Side-chain changes in a minibinder for arsenate-mycothiol transferase ArsC2

The target is arsenate-mycothiol transferase ArsC2.

Target sequence: MDKVLFVCVHNSARSQMAEAFLNAFGGGGFVAESAGFEPTEINPLVVEVMKEEGIDLSGKKTQSVFDLYKEGRIFSYVITVCEESVEKECPVYPGMTHRLHLPFPDPAKARGSHEEKLAQVRAIRDRIKAVVYEFLEWARSGDVKKLSDFWEIRPVG

Starting binder sequence: GLSMREQAIRRLERLVEILLKILKTDDPENERIFREVVAEFEDIMKVARLDENPIAVFLRQLVQLLQNRFRKKAAQ

Co-folded model of the target and the binder:
Amino acid sequence: MDKVLFVCVHNSARSQMAEAFLNAFGGGGFVAESAGFEPTEINPLVVEVMKEEGIDLSGKKTQSVFDLYKEGRIFSYVITVCEESVEKECPVYPGMTHRLHLPFPDPAKARGSHEEKLAQVRAIRDRIKAVVYEFLEWARSGDVKKLSDFWEIRPVG
Amino acid sequence: GLSMREQAIRRLERLVEILLKILKTDDPENERIFREVVAEFEDIMKVARLDENPIAVFLRQLVQLLQNRFRKKAAQ
């Protein structure tokens, strides 16, 4: 069972969606968690757009990378999803792990009417869904398939 | 024997453990201990050249978090 950790700053949106999609796609040796540097509450727009996918994140709790480290949690993959403008502030999780980065826009920056905000968050959701599926196909192939150029592979140690 | 680099990494790991205890408690000694940890961290980093090592980055992030909390507490 390969464990995957998705990391962003607040664990309120992007990392939660990535965790949910990886676990929903399921199957055959992968399970995901997510965490943040300064956890907050799950973004209500994220709860709404994930409901459209049949995934209920209402009441789901956020968690800290520091708590995971203190608990001695280890992961086969650590995937950071902070946008490029704040990449240096994105949490780093220590350990011997495969490190990947895939930047996504911050759903908290969505603007306009409620429906316009939902459309913006839905677009982010759809991209995360596609990329998580790509990750699983790549990981299951034993690196025979290629990841798209959006993925950045980082040093292990 | 551990190499000098490996010894430095283990020292950083011990500092992380100390700061994680400080994060969970509200002890009057925590700020003094925090300052000692920061001084030790700075000494290690002057010699070991571990700027991009994940444990050093993680420790720096944890130091920033605690520094902000102590600064906010002092301003109340």
């Amino acid at each position: 069972m390969d464990k995957v950790l998705f990391v962003c700053v607040h664990n309120s949106a992007r990392s939660q969606m990535a965790e949910a999609f990886l676990n929903a796609f399921g199957g055959g040796g992968f399970v995901a968690e997510s965490a943040g540097f300064e956890p907050t509450e799950i973004n209500p727009l994220v709860v709404e757009v994930m409901k459209e996918e049949g995934i209920d994140l209402s009441g789901k709790k956020t968690q800290s990378v520091f708590d995971l480290y203190k608990e001695g949690r280890i992961f086969s993959y650590v995937i950071t999803v902070c946008e490029e403008s704040v990449e240096k502030e994105c949490p780093v999780y220590p350990g011997m792990t495969h490190r990947l980065h895939l930047p996504f826009p911050d759903p908290a920056k969505a603007r306009g009417s409620h429906e316009e905000k939902l459309a913006q968050v839905r677009a982010i959701r759809d991209r995360i869904k596609a990329v998580v599926y790509e990750f699983l196909e790549w990981a299951r192939s034993g690196d025979v398939k290629k990841l798209s150029d959006f993925w950045e592979i980082r040093p292990v140690g | 024997g551990l190499s000098m680099r490996e010894q430095a990494i283990r020292r950083l790991e011990r500092l992380v453990e100390i700061l994680l205890k400080i994060l969970k408690t509200d002890d009057p000694e925590n700020e003094r201990i925090f300052r000692e940890v920061v001084a030790e961290f700075e000494d290690i980093m002057k010699v070991a050249r571990l700027d991009e090592n994940p444990i050093a980055v993680f420790l720096r992030q944890l130091v920033q978090l605690l520094q902000n909390r102590f600064r906010k507490k002092a301003a109340q």

Every structure here is a computed model of the complex, and every outcome is a prediction rather than a measurement.

Problem: With the starting binder as the template, what follows from changing leucine 20 to proline and lysine 24 to arginine in helix 1, and isoleucine 55 to tryptophan in helix 3?

Solution: The variant is expected to be a much weaker binder. In the template, Leu20 rests against the target's Phe66, Tyr69 and Lys70, Lys24 lies near that same lysine, and Ile55 meets the target's Tyr69 and Pro94. The variant cannot be placed reliably. Proline may disrupt helix 1, though its effect is not isolated.

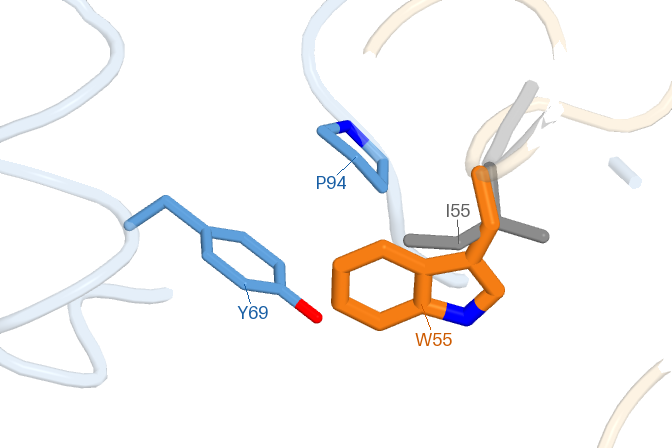
Isoleucine 55 to tryptophan, overlaid on the template's pose, with the old side chain gray, the new one orange, and target Tyr69 and Pro94 blue. In every panel, a dashed line is a polar contact in that particular model; the discussion ignores those that don't recur across predictions.

Problem: What happens on changing phenylalanine 58 to aspartate and glutamine 61 to methionine in helix 3?

Solution: The modelled interaction gets far weaker, with no dependable binding position. Binder Phe58 had covered target Phe66, Tyr69 and Pro94, while binder Gln61 hydrogen-bonded to the target backbone at Cys90 and Val92. Aspartate brings charge to an oily surface, and methionine lacks glutamine's hydrogen-bonding amide, so either could be costly.

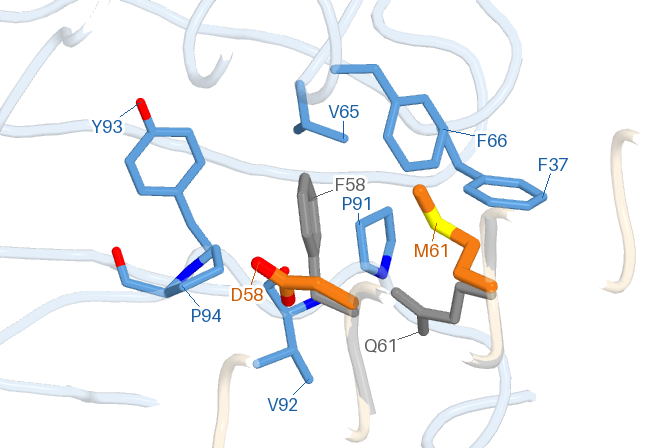
Glutamine 61 to methionine and phenylalanine 58 to aspartate, overlaid on the template's pose near target Phe66, Val92 and Pro94.

Problem: How does the binder respond to isoleucine 55 to aspartate and alanine 56 to valine, both in helix 3?

Solution: It comes out far ahead in the prediction and becomes the template. Binder Asp55 keeps isoleucine's contact with target Tyr69 but leaves Pro94, and binder position 56 makes no lasting contact before or after. The binder shifts, so that its Glu13 hydrogen-bonds to target Tyr69 and its Val16 moves from that tyrosine to target Phe66. This reseating may explain the gain, which belongs to the two changes together.

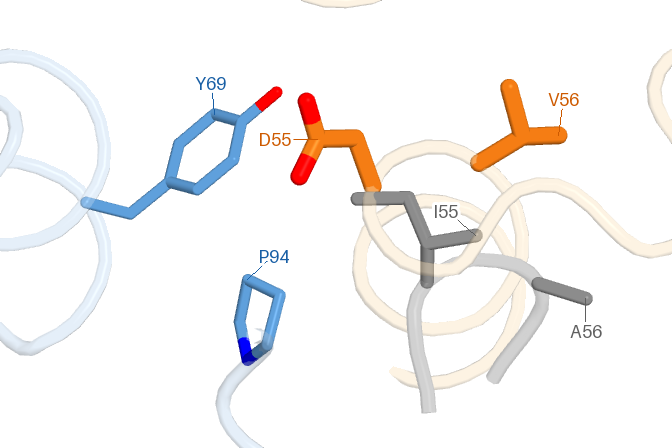
Isoleucine 55 to aspartate and alanine 56 to valine, with target Tyr69 and Pro94.

Problem: What about valine 16 to phenylalanine in helix 1, with asparagine 68 to aspartate and lysine 72 to glycine in helix 3?

Solution: This variant falls far behind in the prediction. Binder Phe16 reaches target Tyr69 as well as Phe66, but the pose moves and binder Glu13 loses its hydrogen bond to Tyr69. Other new contacts evidently do not compensate. Binder positions 68 and 72 have no stable partners on the target, although glycine could loosen their helix.

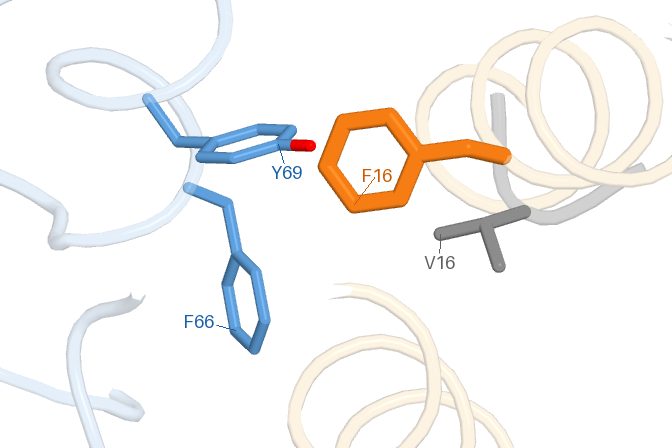
Valine 16 to phenylalanine beside target Phe66 and Tyr69, with the template overlaid on the new pose.

Problem: Where do valine 16 to tyrosine, aspartate 55 to isoleucine and phenylalanine 58 to histidine take the design?

Solution: A much weaker binder is expected, and its placement is uncertain. The template's Val16 touches target Phe66, its Asp55 touches target Tyr69, and its Phe58 lies among target Val65, Tyr69, Pro91 and Pro94. Smaller, more polar histidine probably suits that hydrophobic patch poorly, and tyrosine may crowd position 16.

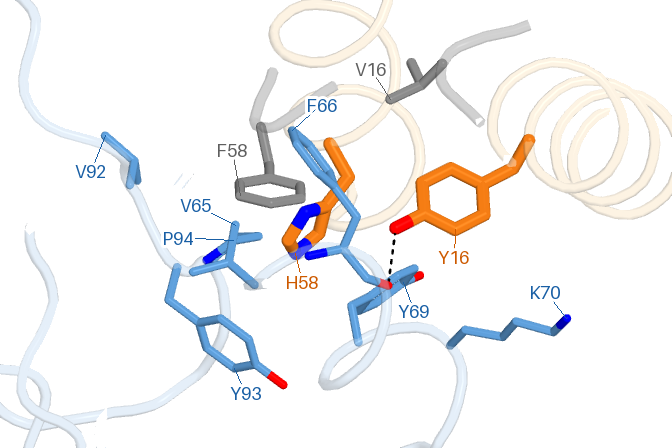
Phenylalanine 58 to histidine and valine 16 to tyrosine, with target Val65, Phe66, Tyr69 and Pro94.

Problem: What is the effect of valine 16 to tryptophan, aspartate 55 to methionine and phenylalanine 58 to valine?

Solution: The modelled interaction becomes much weaker, and no convincing complex forms. Valine is hydrophobic but probably too short to span the patch that binder Phe58 covers. Tryptophan also adds considerable bulk where the binder's small Val16 met target Phe66.

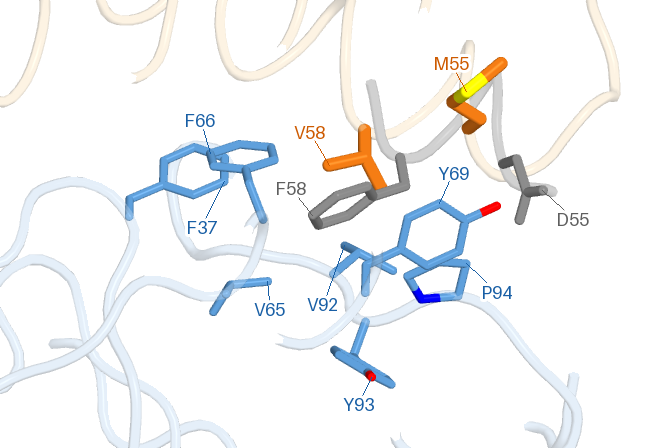
Phenylalanine 58 to valine and aspartate 55 to methionine, near target Phe66, Tyr69 and Pro94.

Problem: How do leucine 23 to lysine in helix 1 and leucine 62 to phenylalanine in helix 3 fare?

Solution: The pair comes out behind in the prediction. Binder Phe62 meets target Phe37, Phe66 and Pro91, just as leucine did. Around target Glu38, the binder loses a glancing contact from position 23 and a salt bridge from Lys73, while its Leu65 and Leu66 move in. Trading a charged partner for oily neighbours may disfavor that glutamate.

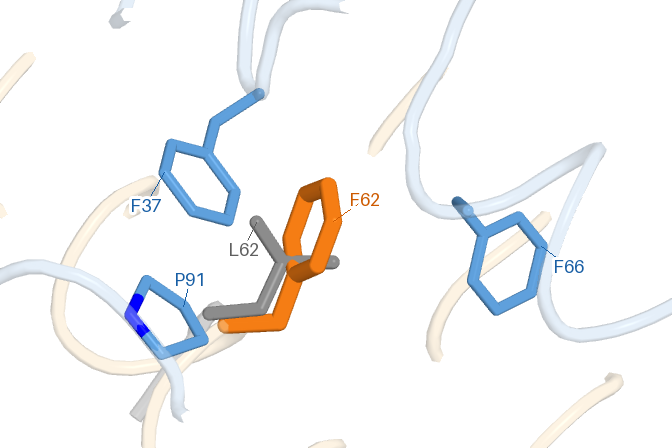
Leucine 62 to phenylalanine, with target Phe37, Phe66 and Pro91.

Problem: What comes of arginine 10 to glutamine and glutamate 17 to glutamine in helix 1, plus leucine 65 to phenylalanine in helix 3?

Solution: Predicted binding is about the same, so the template stays. Binder Phe65 keeps leucine's contacts with target Phe37 and Pro91 and adds Val9 and Glu89. Binder Gln17 still touches target Phe66 but gives up the salt bridge to Lys70, while position 10 stays out of steady contact. The gain and loss may cancel, or both may be small.

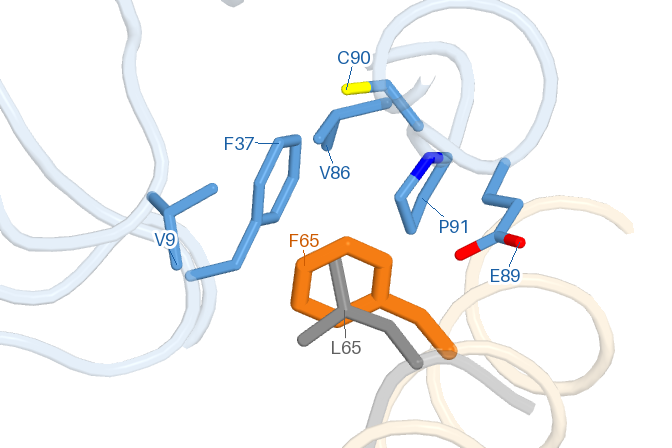
Leucine 65 to phenylalanine, with target Val9, Phe37, Glu89 and Pro91.

Problem: What if leucine 65 to phenylalanine comes with phenylalanine 41 to tyrosine in helix 2 and lysine 72 to isoleucine?

Solution: This combination is expected to bind far more weakly, and the model cannot settle on a placement. Neither Phe41 nor Lys72 of the binder held a steady target contact, and its Phe65 was tolerated in the previous variant. The contacts do not explain this result.

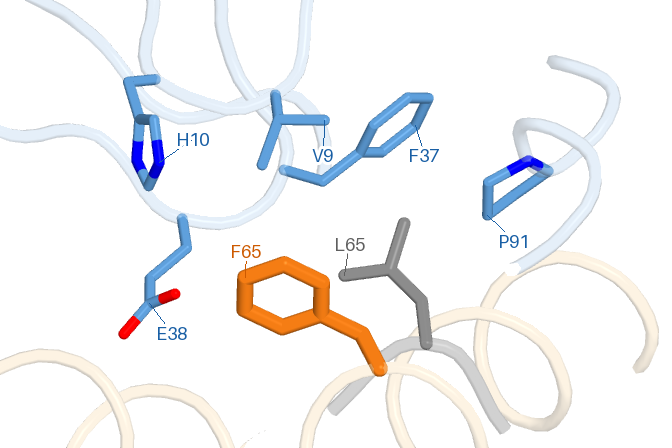
Leucine 65 to phenylalanine, overlaid on the template's pose near target Val9, Phe37 and Pro91.

Problem: And if leucine 65 to phenylalanine comes with leucine 50 to tyrosine in a loop and lysine 72 to glutamate?

Solution: The modelled interaction gets stronger, and all three changes enter the template. Binder Phe65 extends beyond target Phe37 and Pro91 to Val9, Val86 and Glu89, and binder Pro54 gains contact with target Pro94. The binder's Tyr50 and Glu72, like their predecessors, make no persistent contact. The ring's wider reach may help, but it cannot be credited alone.

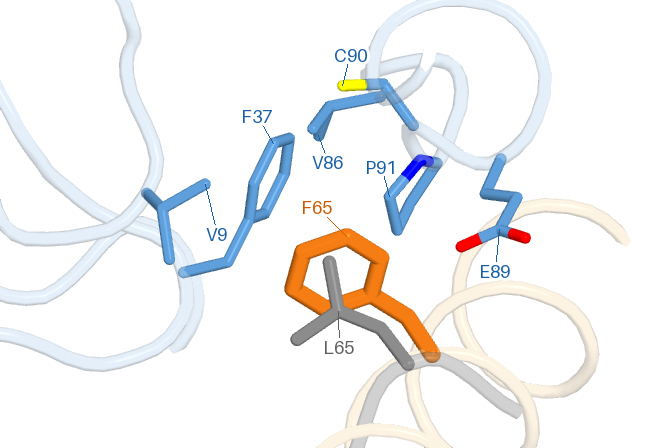
Leucine 65 to phenylalanine among target Val9, Phe37, Val86, Glu89 and Pro91.

Problem: What do glutamate 13 to aspartate in helix 1 and proline 54 to isoleucine in helix 3 do?

Solution: They put the variant far behind in the prediction. Binder Glu13 lay against target Phe66 and Tyr69. The shorter Asp13 leaves that tyrosine and pairs with target Lys70, near the like charge of target Asp67, while binder Glu17 loses its own bridge to Lys70. Binder Ile54 only grazes target Tyr69, whereas proline sat against target Pro94. Either change could unsettle the fit.

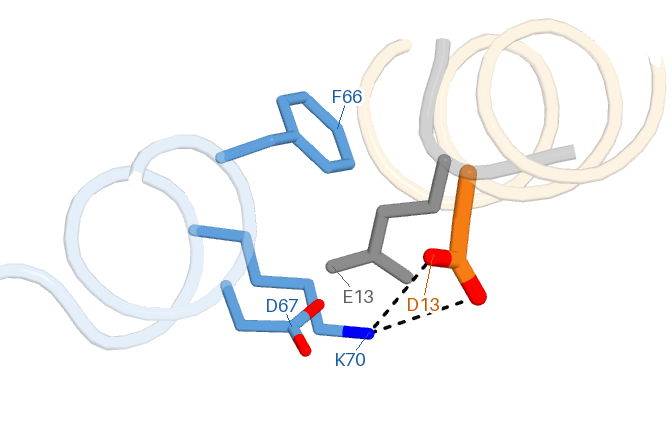
Glutamate 13 to aspartate near target Phe66, Asp67 and Lys70, with the template overlaid on the new pose.

Problem: How does helix 3 take aspartate 55 to asparagine, phenylalanine 58 to valine and asparagine 68 to threonine?

Solution: The prediction is for a much weaker binder with no trustworthy pose. The template's Phe58 contacts target Val65, Tyr69 and the loop from Pro91 to Pro94, so losing its ring is a likely cause. Binder Asn68 only brushed target Glu89, but removing Asp55's charge beside target Tyr69 could also matter.

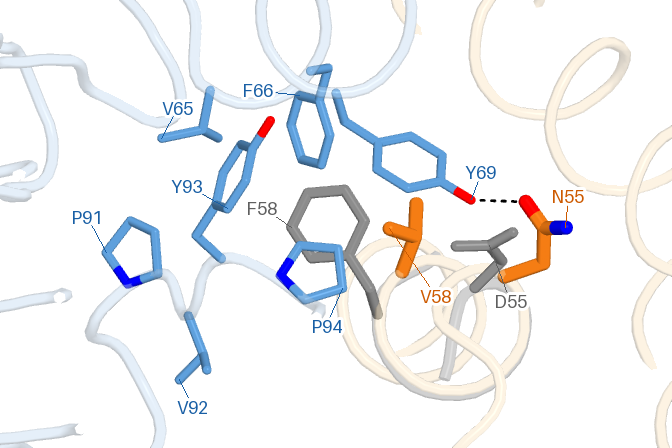
Phenylalanine 58 to valine and aspartate 55 to asparagine, with target Val65, Tyr69 and Pro91 through Pro94.

Problem: What results from isoleucine 9 to glycine in helix 1 and phenylalanine 65 to arginine?

Solution: The modelled interaction weakens sharply, leaving the binder's position unresolved. Arginine puts a charge into a largely nonpolar site around target Val9, Phe37 and Val86, despite nearby Glu89. Binder Ile9 had only skimmed target Tyr69, but glycine there may destabilize the helix.

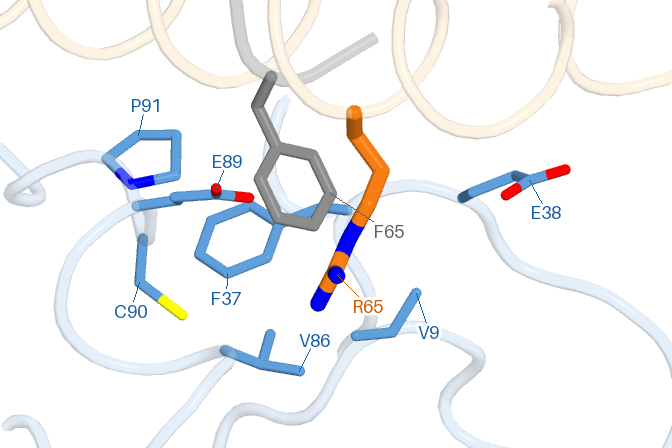
Phenylalanine 65 to arginine, overlaid on the template's pose near target Val9, Phe37, Val86 and Glu89.

Problem: How does phenylalanine 58 to leucine work out alongside leucine 62 to tryptophan?

Solution: The variant trails far behind in the prediction. Binder Leu58 retains target Tyr69, Pro91 and Pro94 but loses Val65, Val92 and Tyr93. Binder Trp62 adds contact with target Val65 and a hydrogen bond to the backbone of target Phe37. Meanwhile, the binder's Leu20 and Leu59 leave target Phe66, and its Glu17 salt bridge breaks. Extra bulk at 62 apparently cannot replace coverage at 58.

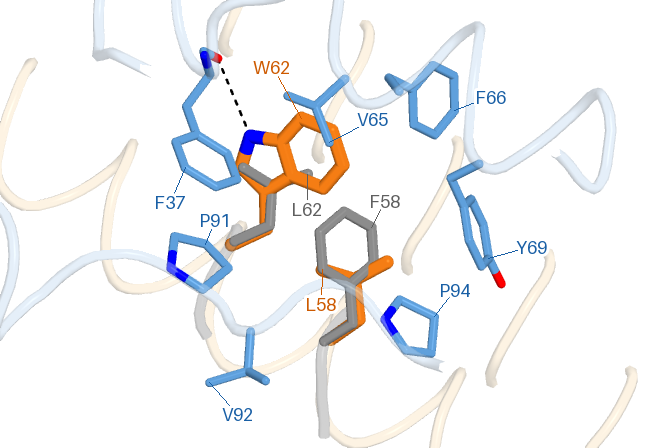
Phenylalanine 58 to leucine and leucine 62 to tryptophan, with target Phe37, Val65, Phe66 and Tyr69.

Problem: What happens when glutamate 13 to aspartate is paired with proline 54 to lysine?

Solution: A far weaker binder is expected, with no reliable docking. The template's Glu13 lies on target Phe66 and Tyr69, and its Pro54 on target Pro94. Aspartate's shorter reach or the loss of proline's compact ring could be responsible, but the two positions again change together.

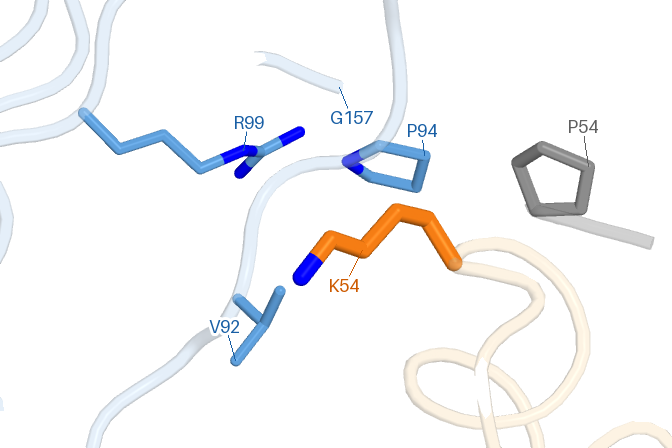
Proline 54 to lysine, with target Val92, Pro94, Arg99 and Gly157.

Problem: What about glutamate 13 to aspartate with valine 16 to isoleucine and aspartate 55 to tyrosine?

Solution: The modelled interaction is much weaker and its geometry doubtful. All three original side chains touch target Phe66 or Tyr69. Shortening one while enlarging the others plausibly spoils the fit around those rings.

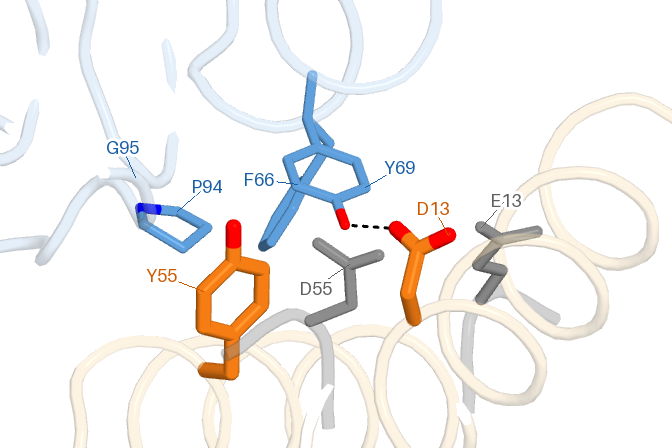
Aspartate 55 to tyrosine and glutamate 13 to aspartate, near target Phe66, Tyr69 and Pro94.

Problem: How do tyrosine 50 to aspartate and phenylalanine 65 to leucine compare with the template?

Solution: They come out about level in the prediction and are not kept. Binder Leu65 holds target Phe37 and Pro91 but gives up Val9, Val86 and Glu89, while loop position 50 still has no regular partner. The phenylalanine's extra contacts therefore seem dispensable here.

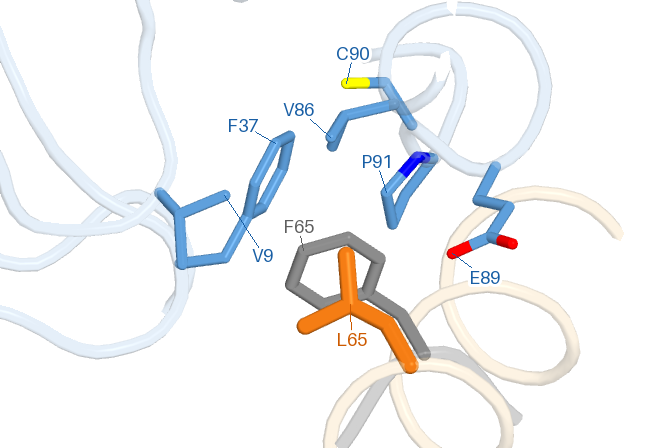
Phenylalanine 65 to leucine, with target Val9, Phe37, Val86 and Pro91.

Problem: What follows from glutamine 7 to arginine and alanine 8 to valine in helix 1, with alanine 39 to arginine in helix 2?

Solution: Expected binding is essentially unchanged, and the template stands. None of these positions engages the target consistently before or after, which probably explains their tolerance.

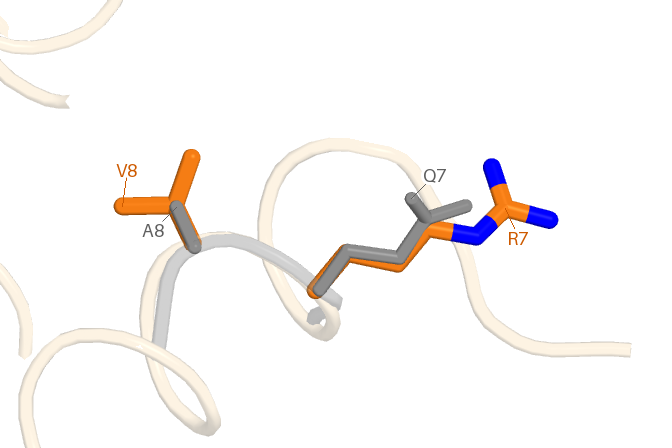
Glutamine 7 to arginine and alanine 8 to valine, with no target residue near enough to draw.

Problem: What is the effect of leucine 20 to tyrosine, leucine 23 to aspartate and leucine 62 to phenylalanine?

Solution: The modelled interaction stays about as strong, and the template is retained. Binder Tyr20 keeps contact with target Phe66 and adds hydrogen bonds to target Ser64 and the Phe37 backbone. Binder Phe62 gains target Val65. However, binder Asp23 puts a negative charge beside target Glu38, where leucine had rested, and repulsion may offset the gains.

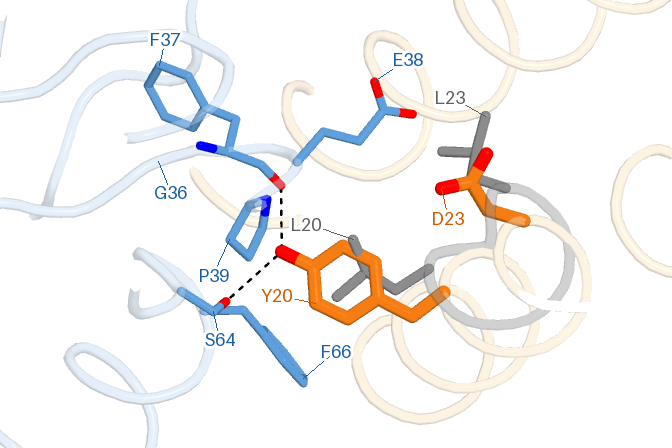
Leucine 20 to tyrosine and leucine 23 to aspartate, with target Phe37, Glu38, Ser64 and Phe66.

The best design overall carries leucine 50 to tyrosine, isoleucine 55 to aspartate, alanine 56 to valine, leucine 65 to phenylalanine and lysine 72 to glutamate. It is expected to be a much stronger binder than the starting design, and its interface is modelled with confidence.

Final binder sequence: GLSMREQAIRRLERLVEILLKILKTDDPENERIFREVVAEFEDIMKVARYDENPDVVFLRQLVQFLQNRFREKAAQ

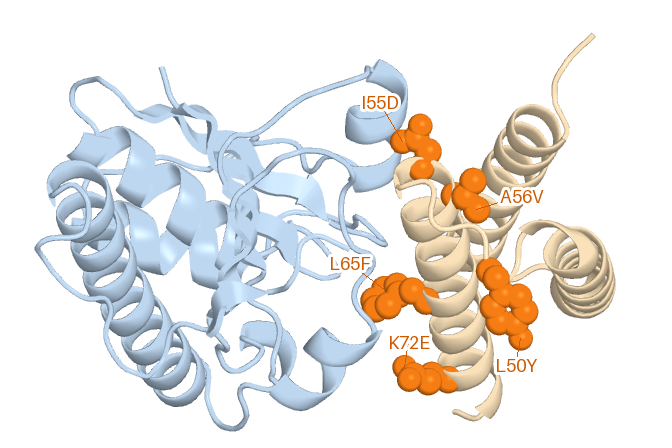
The final complex, with the target pale blue, the binder pale orange and side chains that differ from the start as orange spheres.

The predictions favor a binder whose helices 1 and 3 cover the target's Phe37, Phe66, Tyr69 and the loop from Pro91 to Pro94. On binder helix 3, that means phenylalanine at 58, leucine at 59 and 62, and Gln61 hydrogen-bonding to the backbone of target Val92. Position 65 accepts leucine or phenylalanine, and 62 tolerates phenylalanine in one combination. Asp55 and Val56 are favored as a pair, next to Pro54.

On binder helix 1, the predictions favor a long Glu13, a compact Val16 and a hydrophobic or aromatic residue at 20 around target Phe66. Salt bridges border this core, from binder Glu17 to target Lys70 and from binder Arg69 and Lys73 to target Glu38.

The predictions disfavor variants that replace Phe58 or Pro54, shorten Glu13, enlarge Val16, put arginine at 65, or introduce proline or glycine within the contacting helices. Each of these came with other changes, so the individual cautions remain inferences. Added contacts alone do not ensure a stronger modelled interaction.